A binder for this site on barstar, the barnase inhibitor from Cellulomonas, had to cover exposed aromatic rings while accommodating the acidic and basic side chains among them. Burying a ring is generally favorable, but taking water from a charge is costly unless a polar partner replaces it.

Target sequence: MKTANLVSTSTSFEDDVWRAAAALGAVVDGPYAQYPDDQDRYLTIFGALDPRHAHDWRDDLAARPGLDDMPDLSTALAVSVECRWEDLFASWIARLAALLPEPAWVVDGDGVVWPAAGVDPRAVRL

Starting 64-residue minibinder: SNYKFYSIDIEYEGKEYDATVFVEGDKYKVISLFEDETDEQIKKNKDTANLFKEVIEKVEELEN

The two are predicted to dock like this:
């Protein structure tokens, strides 16, 4: 299962994610959303993550190479993003982030932090 | 919150699949299903109905 966390310190983050995802053509259905691209490849967002796993996006983080200002994510909220294609993930998440009112970040499978608009599809670990 | 997501692997008719299932109370919904070798998203239809049934039955076993 290829997943990463999309995170933000915004207190309205999850609601903003659902609104932004719908604006980009995802189908939002309760605590999850799905987007099919033009090749019928799916990106899925899962909300309302178990707070007992918050260490997955708050602890032991490292900045991606070249990131000068590591954000303080100790109080961040998260949604999980499932996507099997790094190119779809990087491009769509950047479009989603552009619709959010507050900054968002990706915490990848190795705990590397990326600006949500600046994920390198050849380096991100899903 | 009274829901869960299960991520499971299942073998069916000689092929391997990766599924995510949403569970809320007694309701089960397969929200993604991929064939591992091809990365093909599997849609529910008359030809795949039994695979979807097997996925749900496996999650029911885990839930109970």
């Amino acid at each position: 299962m290829k997943t990463a966390n999309l995170v933000s310190t915004s207190t309205s983050f999850e609601d903003d994610v659902w609104r932004a995802a719908a604006a980009l053509g995802a189908v939002v259905d309760g605590p999850y959303a799905q987007y099919p691209d033009d090749q019928d490849r799916y990106l899925t967002i899962f909300g309302a993550l178990d707070p007992r796993h918050a260490h997955d996006w708050r602890d032991d983080l490292a900045a991606r190479p070249g990131l000068d200002d590591m954000p303080d994510l100790s109080t961040a909220l998260a949604v999980s993003v499932e996507c099997r294609w790094e190119d779809l993930f990087a491009s769509w998440i950047a479009r989603l982030a552009a619709l959010l009112p507050e900054p968002a970040w990706v915490v990848d499978g190795d705990g590397v932090v990326w600006p949500a608009a600046g994920v390198d599809p050849r380096a991100v670990r899903l | 919150s009274n829901y869960k997501f299960y991520s499971i692997d299942i073998e069916y008719e000689g092929k391997e699949y990766d599924a995510t299932v949403f569970v809320e109370g007694d309701k089960y919904k397969v929200i993604s299903l991929f064939e591992d070798e091809t990365d093909e998203q599997i849609k529910k239809n008359k030809d795949t109905a039994n695979l979807f049934k097997e996925v749900i039955e496996k999650v029911e076993e885990l839930e109970n």

All structures and binding effects here, however plausible, were computed rather than measured. Each mutant was made from and compared with the reference, meaning the best design up to that point.

## Mutant 1: p.Phe34Arg

Binder Phe34, on strand 3, lay against target Arg84 and Trp85. There was reason to expect that p.Phe34Arg made binding weaker. The mutant could not be placed reliably on the target, perhaps because Arg84 repelled the new positive charge.

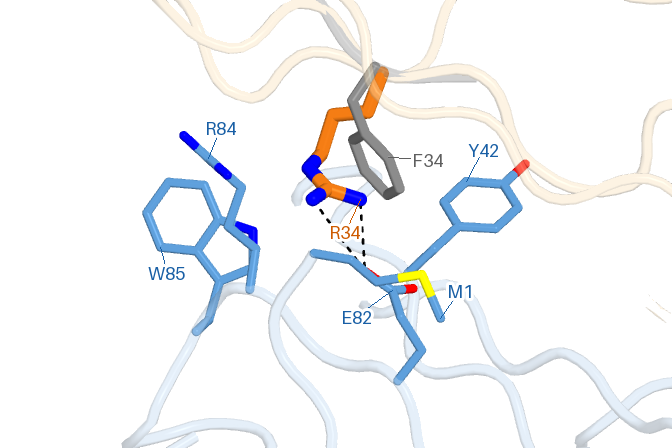
The p.Phe34Arg site, with the old side chain gray, the new one orange and target residues including Glu82, Arg84 and Trp85 blue. Here and below, any dashes link polar atoms that lie close in one sampled model; only those that persist from model to model count as bonds in the text.

## Mutant 2: p.Tyr3Phe

On strand 1, binder Tyr3 touched target Pro31 and Ala48. Against the reference, the predicted binding of p.Tyr3Phe was judged equivalent, and tyrosine stayed. Phenylalanine kept both contacts, suggesting that the hydroxyl contributed little.

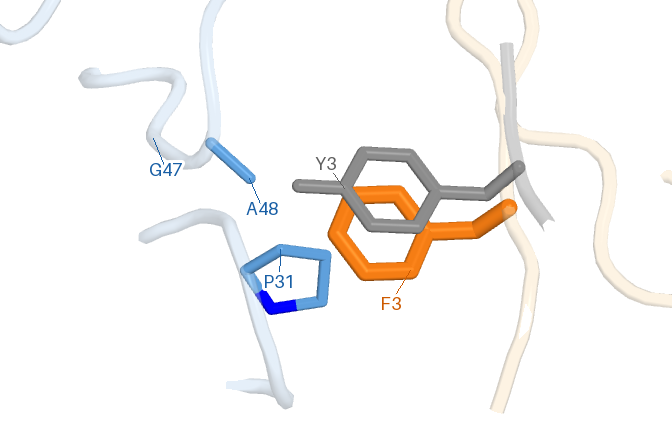
Binder p.Tyr3Phe beside target Pro31, Gly47 and Ala48.

## Mutant 3: p.Ile31Phe

Binder Ile31, on strand 3, rested on target Tyr32 and Phe46 and made a backbone hydrogen bond to target Gln34. The p.Ile31Phe change was predicted to hurt binding. No dependable bound arrangement emerged, and the ring may have been too bulky for the space.

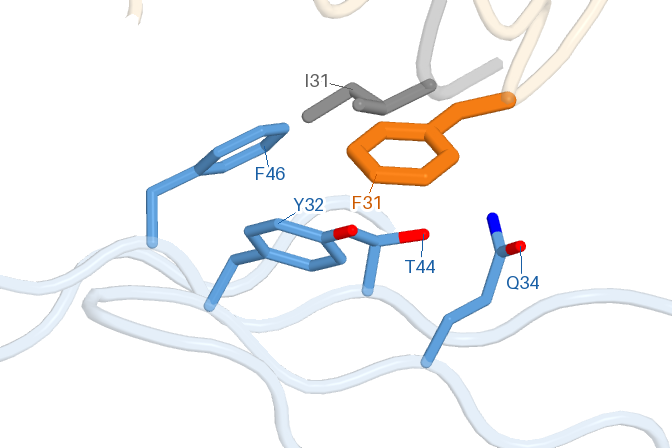
Binder p.Ile31Phe beside target Tyr32, Gln34 and Phe46.

## Mutant 4: p.Ile31Val

The p.Ile31Val substitution shortened the same side chain over target Tyr32 and Phe46. Modelled affinity probably stayed level with the reference, which was retained. Valine preserved the contacts and also leaned on target Gln34, so a smaller β-branched residue apparently sufficed.

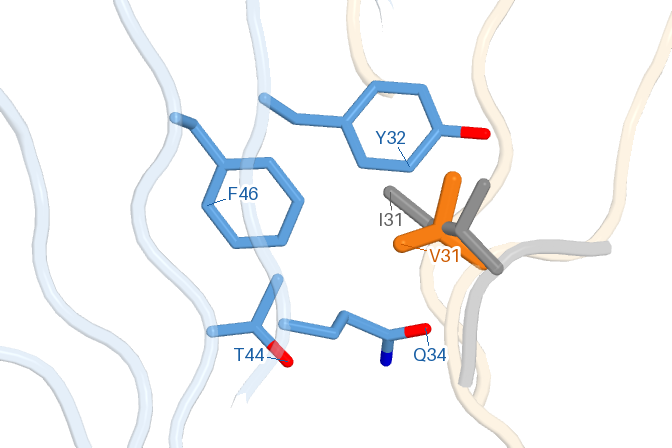
Binder p.Ile31Val near target Tyr32, Gln34 and Phe46.

## Mutant 5: p.Asn45Asp

Binder Asn45 sat in a loop with no persistent target partner. Introducing p.Asn45Asp kept predicted affinity about the same, and it was not adopted. Aspartate found no steady partner either. Elsewhere, binder Gln41 gained a hydrogen bond to the backbone of target Tyr42, possibly offsetting a lost salt bridge between binder Asp36 and target Arg84.

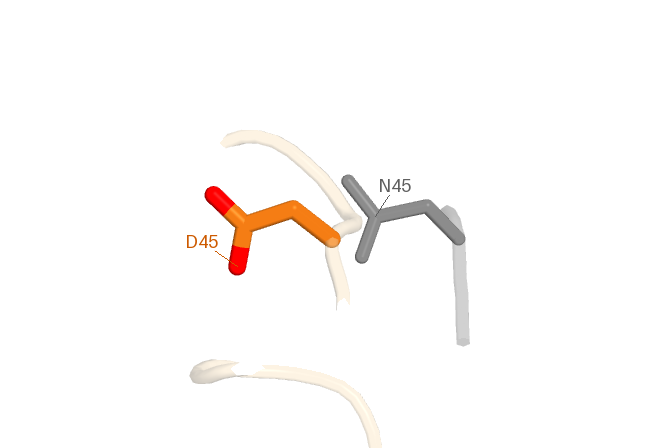
Binder p.Asn45Asp, with no target residue close enough to draw.

## Mutant 6: p.Phe22Ile

On strand 2, binder Phe22 covered target Pro31 and Tyr32. According to the structural model, p.Phe22Ile left binding essentially unaffected, and the reference stood. Isoleucine reached both partners, implying that a ring was unnecessary here.

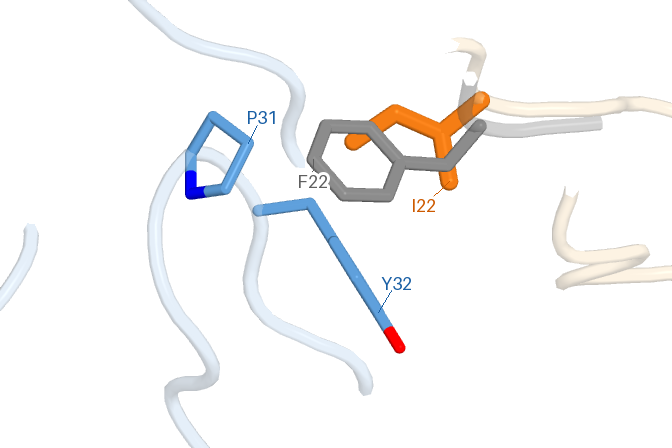
Binder p.Phe22Ile beside target Pro31 and Tyr32.

## Mutant 7: p.Phe22Leu

Leucine next replaced the same ring over target Pro31 and Tyr32. There was reason to expect stronger binding from p.Phe22Leu, which became the reference. Leucine kept both partners, although binder Tyr3 lost touch with target Ala48. The contacts did not explain the gain; leucine's shape may simply have fitted better.

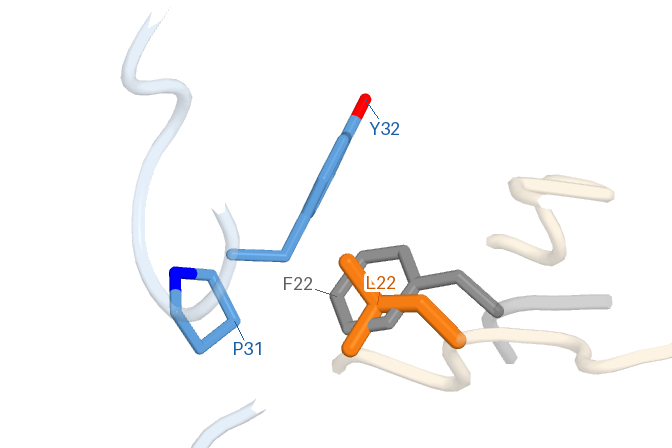
Binder p.Phe22Leu near target Pro31 and Tyr32.

## Mutant 8: p.Phe5Leu

Binder Phe5, on strand 1, spanned target Pro31, Tyr32, Phe46 and Gly47. Compared with the reference, p.Phe5Leu was judged worse in computed binding. Leucine reached only Phe46, probably because it lacked the ring's breadth to cover this nonpolar patch.

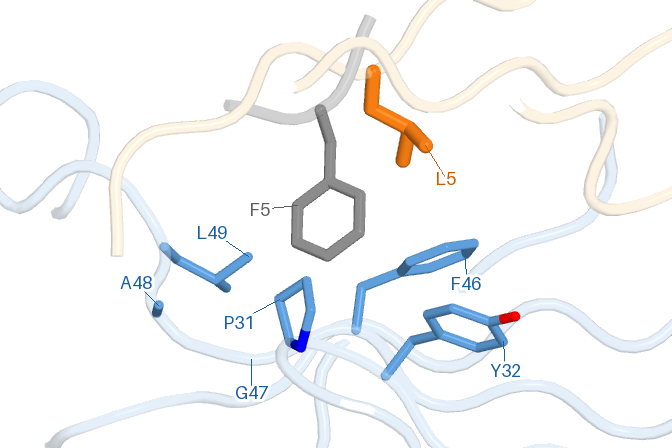
Binder p.Phe5Leu with target Pro31, Tyr32, Phe46 and Gly47.

## Mutant 9: p.Lys43Asn

From a loop, binder Lys43 formed a salt bridge with target Asp40 and lay against target Tyr42. The p.Lys43Asn change was predicted to help binding and was carried forward. Asparagine hydrogen-bonded to Asp40, and binder Gln41 gained hydrogen bonds to the backbones of both target residues. This network plausibly outweighed the lost salt bridges, lysine's own and that from binder Asp36 to target Arg84.

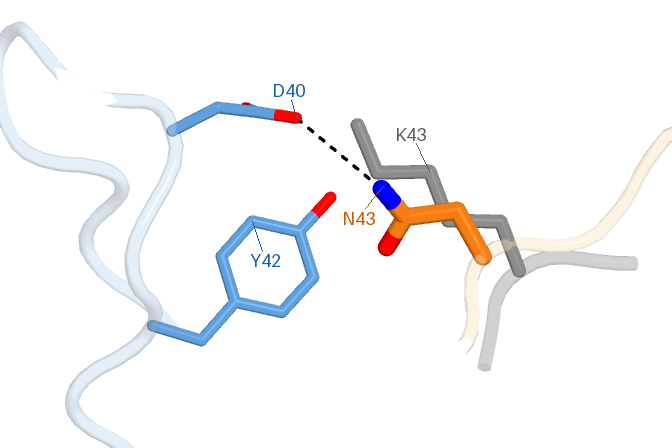
Binder p.Lys43Asn beside target Asp40 and Tyr42.

## Mutant 10: p.Ser32Thr

Binder Ser32, on strand 3, hydrogen-bonded to target Glu82. With p.Ser32Thr, modelled affinity probably rose above the reference, and the substitution was kept. Threonine preserved the bond while nestling against target Thr44 and Glu82. Its extra methyl likely filled spare room, and its preference for strands may also have helped.

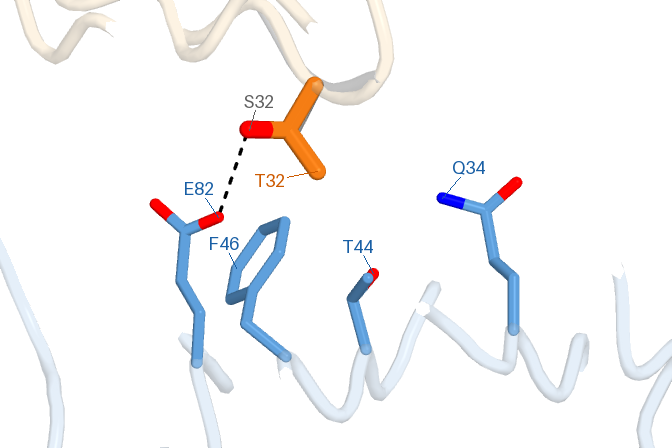
Binder p.Ser32Thr near target Thr44, Phe46 and Glu82.

## Mutant 11: p.Tyr3Lys

In this reference, binder Tyr3 again contacted both target Pro31 and Ala48. Introducing p.Tyr3Lys lowered predicted affinity. Lysine held only Pro31, and a flexible, charged chain presumably suited this nonpolar edge less than either aromatic ring had.

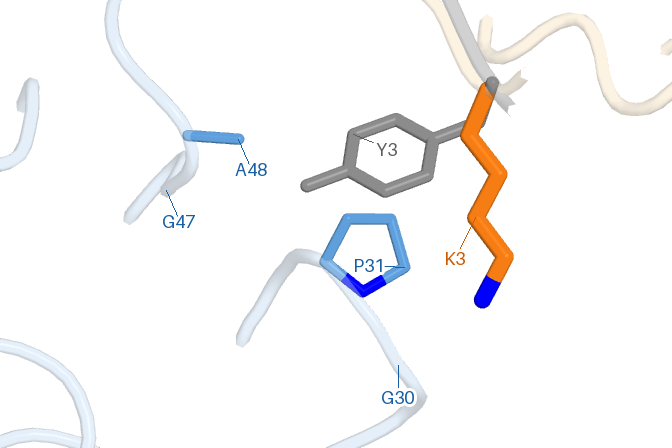
Binder p.Tyr3Lys beside target Pro31 and Ala48.

## Mutant 12: p.Asp39Tyr

On strand 4, binder Asp39 formed salt bridges with target Lys2 and Arg84, also resting against the latter. According to the structural model, p.Asp39Tyr greatly decreased binding. Tyrosine touched target Arg84 and Trp85, but both bridges disappeared. Binder Phe34 also lost Trp85, and binder Gln41 lost its bonds to the target backbone, suggesting that crowding compounded the missing charge.

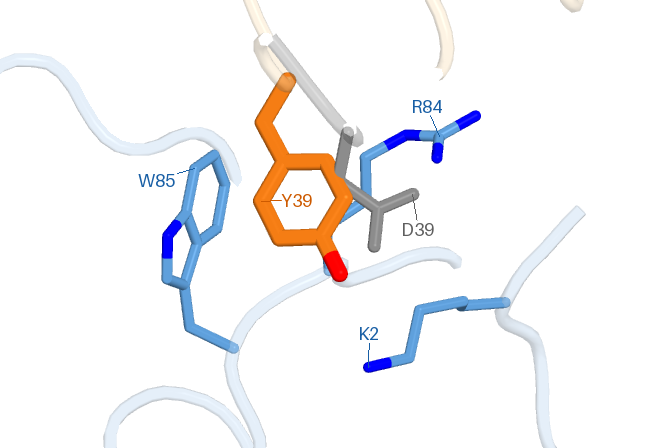
Binder p.Asp39Tyr with target Lys2, Arg84 and Trp85.

## Mutant 13: p.Phe34His

Binder Phe34 now lay across target Glu82, Arg84 and Trp85. Set against the reference, the predicted binding of p.Phe34His was judged far worse. Histidine retained only Arg84, and binder Asn43 lost its bond to target Asp40. The smaller, more polar ring was probably a poor cover for this surface.

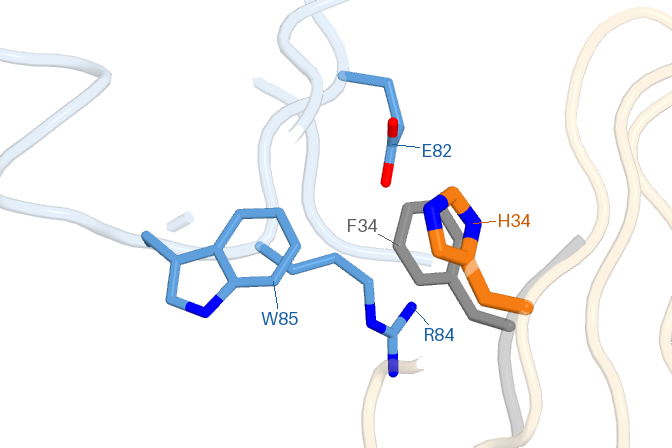
Binder p.Phe34His near target Glu82, Arg84 and Trp85.

## Mutant 14: p.Ile31Leu

The p.Ile31Leu change moved the branch point of the binder side chain lying on target Tyr32 and Phe46. It was computed to hurt binding. Yet both contacts and the backbone bond to target Gln34 survived, and binder Lys29 gained packing against Tyr32, so the contacts left the loss unexplained. Taken with valine and phenylalanine, the result suggested a preference for β-branching.

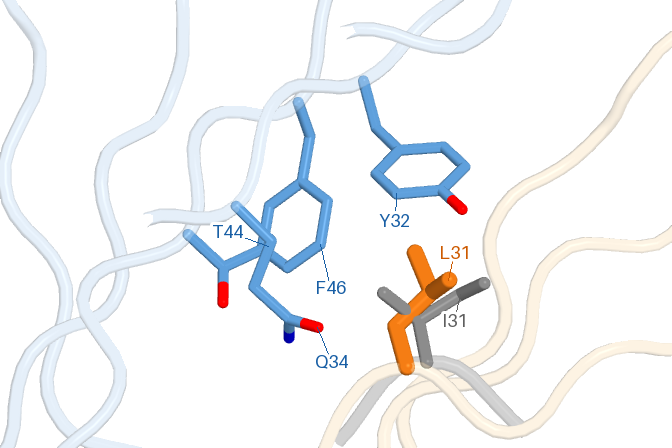
Binder p.Ile31Leu beside target Tyr32, Gln34 and Phe46.

## Mutant 15: p.Gln41Met

Binder Gln41, on strand 4, hydrogen-bonded to the target backbone at Asp40 and Tyr42 and touched target Tyr42 and Trp85. The computed affinity of p.Gln41Met probably stayed level, leaving the reference unchanged. Methionine kept only the Tyr42 packing, and binder Asn43 lost its bond to Asp40. A restored salt bridge from binder Asp36 to target Arg84 may have compensated.

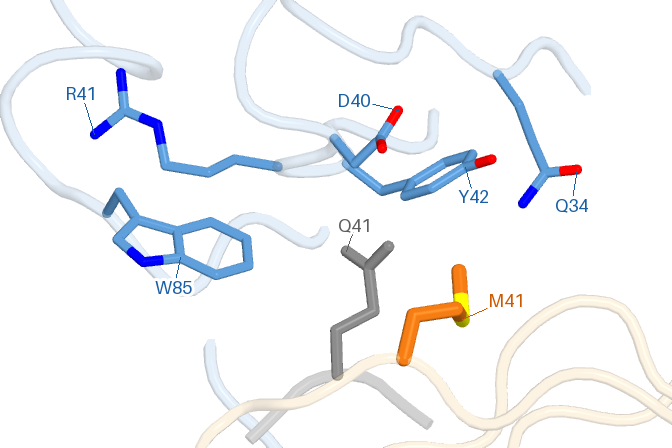
Binder p.Gln41Met with target Asp40, Tyr42 and Trp85.

## Mutant 16: p.Leu22Val

Binder Leu22 sat against target Pro31 and Tyr32. Introducing p.Leu22Val lowered the expected affinity. Valine only grazed the pair, apparently lacking the reach of leucine, isoleucine or phenylalanine.

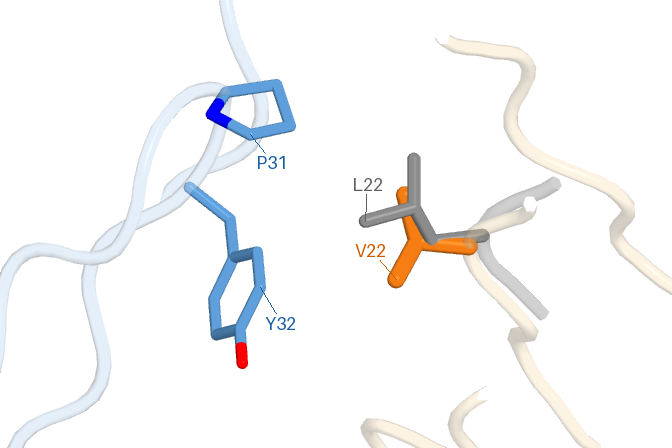
Binder p.Leu22Val beside target Pro31 and Tyr32.

## Mutant 17: p.Asn43Met

Binder Asn43 offered a hydrogen bond to target Asp40. In the structural model, p.Asn43Met decreased binding. Methionine merely brushed target Tyr42, and its inability to donate a side-chain hydrogen bond to Asp40 was the likely cost.

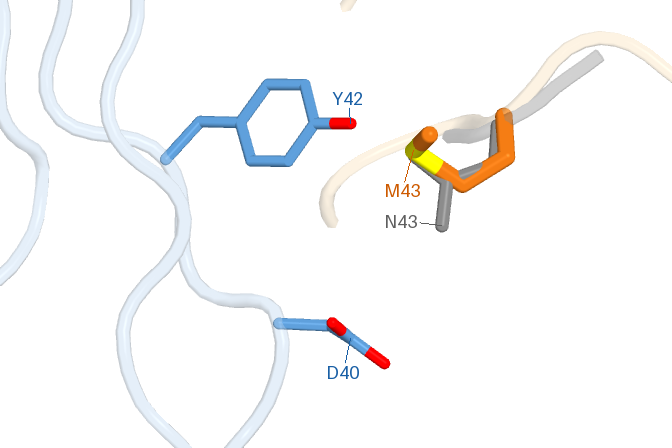
Binder p.Asn43Met near target Asp40 and Tyr42.

## Mutant 18: p.Phe34Asp

The p.Phe34Asp substitution put a carboxylate where the binder's ring had met target Glu82, Arg84 and Trp85. There was reason to expect much weaker binding. Aspartate touched Arg84 and formed a salt bridge with it, but lost Trp85 and sat near the negative Glu82. Binder Gln41 and Asn43 also let go of target Trp85 and Asp40, respectively. The new ion pair seemingly could not repay the repulsion and lost packing.

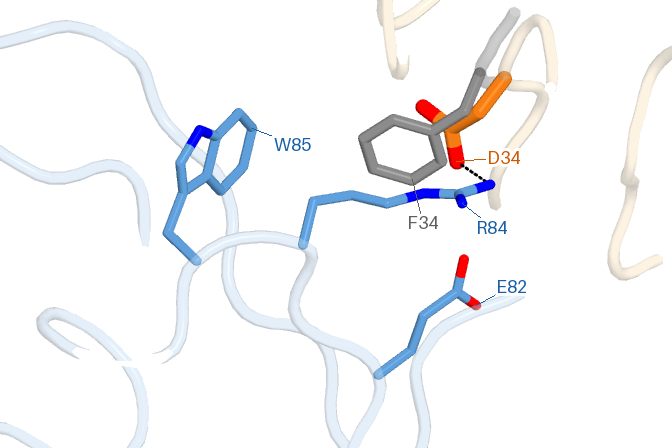
Binder p.Phe34Asp with target Glu82, Arg84 and Trp85.

## Mutant 19: p.Lys29Tyr

On strand 3, binder Lys29 made a salt bridge with target Asp29 and a hydrogen bond to target Tyr32. Relative to the reference, the modelled binding of p.Lys29Tyr was judged far worse. Tyrosine made no lasting contact. Binder Gln41 lost target Trp85 and binder Asn43 lost target Asp40, although binder Asp36 regained its bridge to target Arg84. Removal of the charged anchor was the likeliest cause.

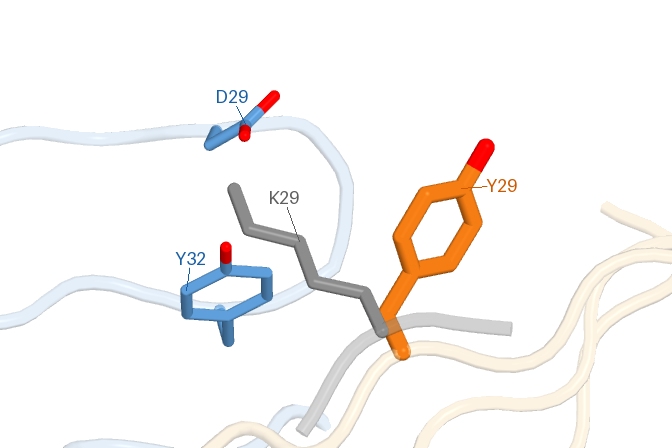
Binder p.Lys29Tyr beside target Asp29 and Tyr32.

## The resulting design

The best design combined p.Phe22Leu, p.Lys43Asn and p.Ser32Thr. It was predicted to bind far better than the start, through a confidently modelled interface.

Final sequence: SNYKFYSIDIEYEGKEYDATVLVEGDKYKVITLFEDETDEQINKNKDTANLFKEVIEKVEELEN

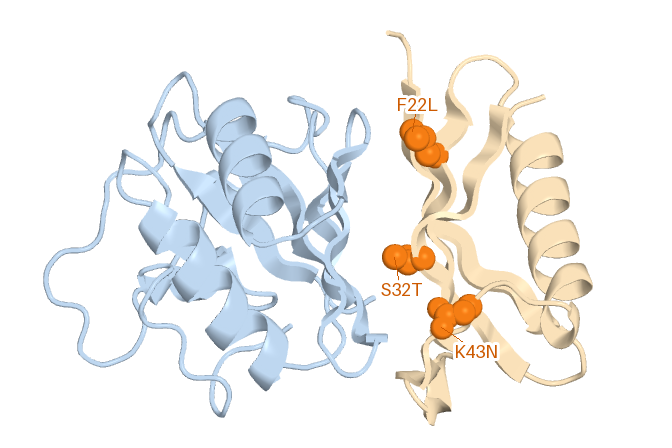
The whole final complex, with the target pale blue, the binder pale orange and side chains that differ from the start as orange spheres.

Over target Pro31, Tyr32, Phe46 and Ala48, the predictions favored a closely fitted nonpolar binder surface: aromatic rings at positions 3 and 5, leucine at 22, and isoleucine or valine at 31. Against target Arg84 and Trp85, they favored phenylalanine at binder position 34 over every polar or charged replacement tried.

Around these patches they favored matched polar partners: binder Lys29 for target Asp29, binder Asp39 for target Lys2 and Arg84, binder Thr32 for target Glu82, and binder Asn43 for target Asp40. Binder positions 41 and 45 each tolerated the one substitution tried.

The predictions argued against smaller side chains at binder positions 5 and 22 than those retained, leucine or phenylalanine at 31, lysine at 3 and methionine at 43. They argued most strongly against trading the charge at 29 or 39 for tyrosine, or putting histidine or aspartate at 34.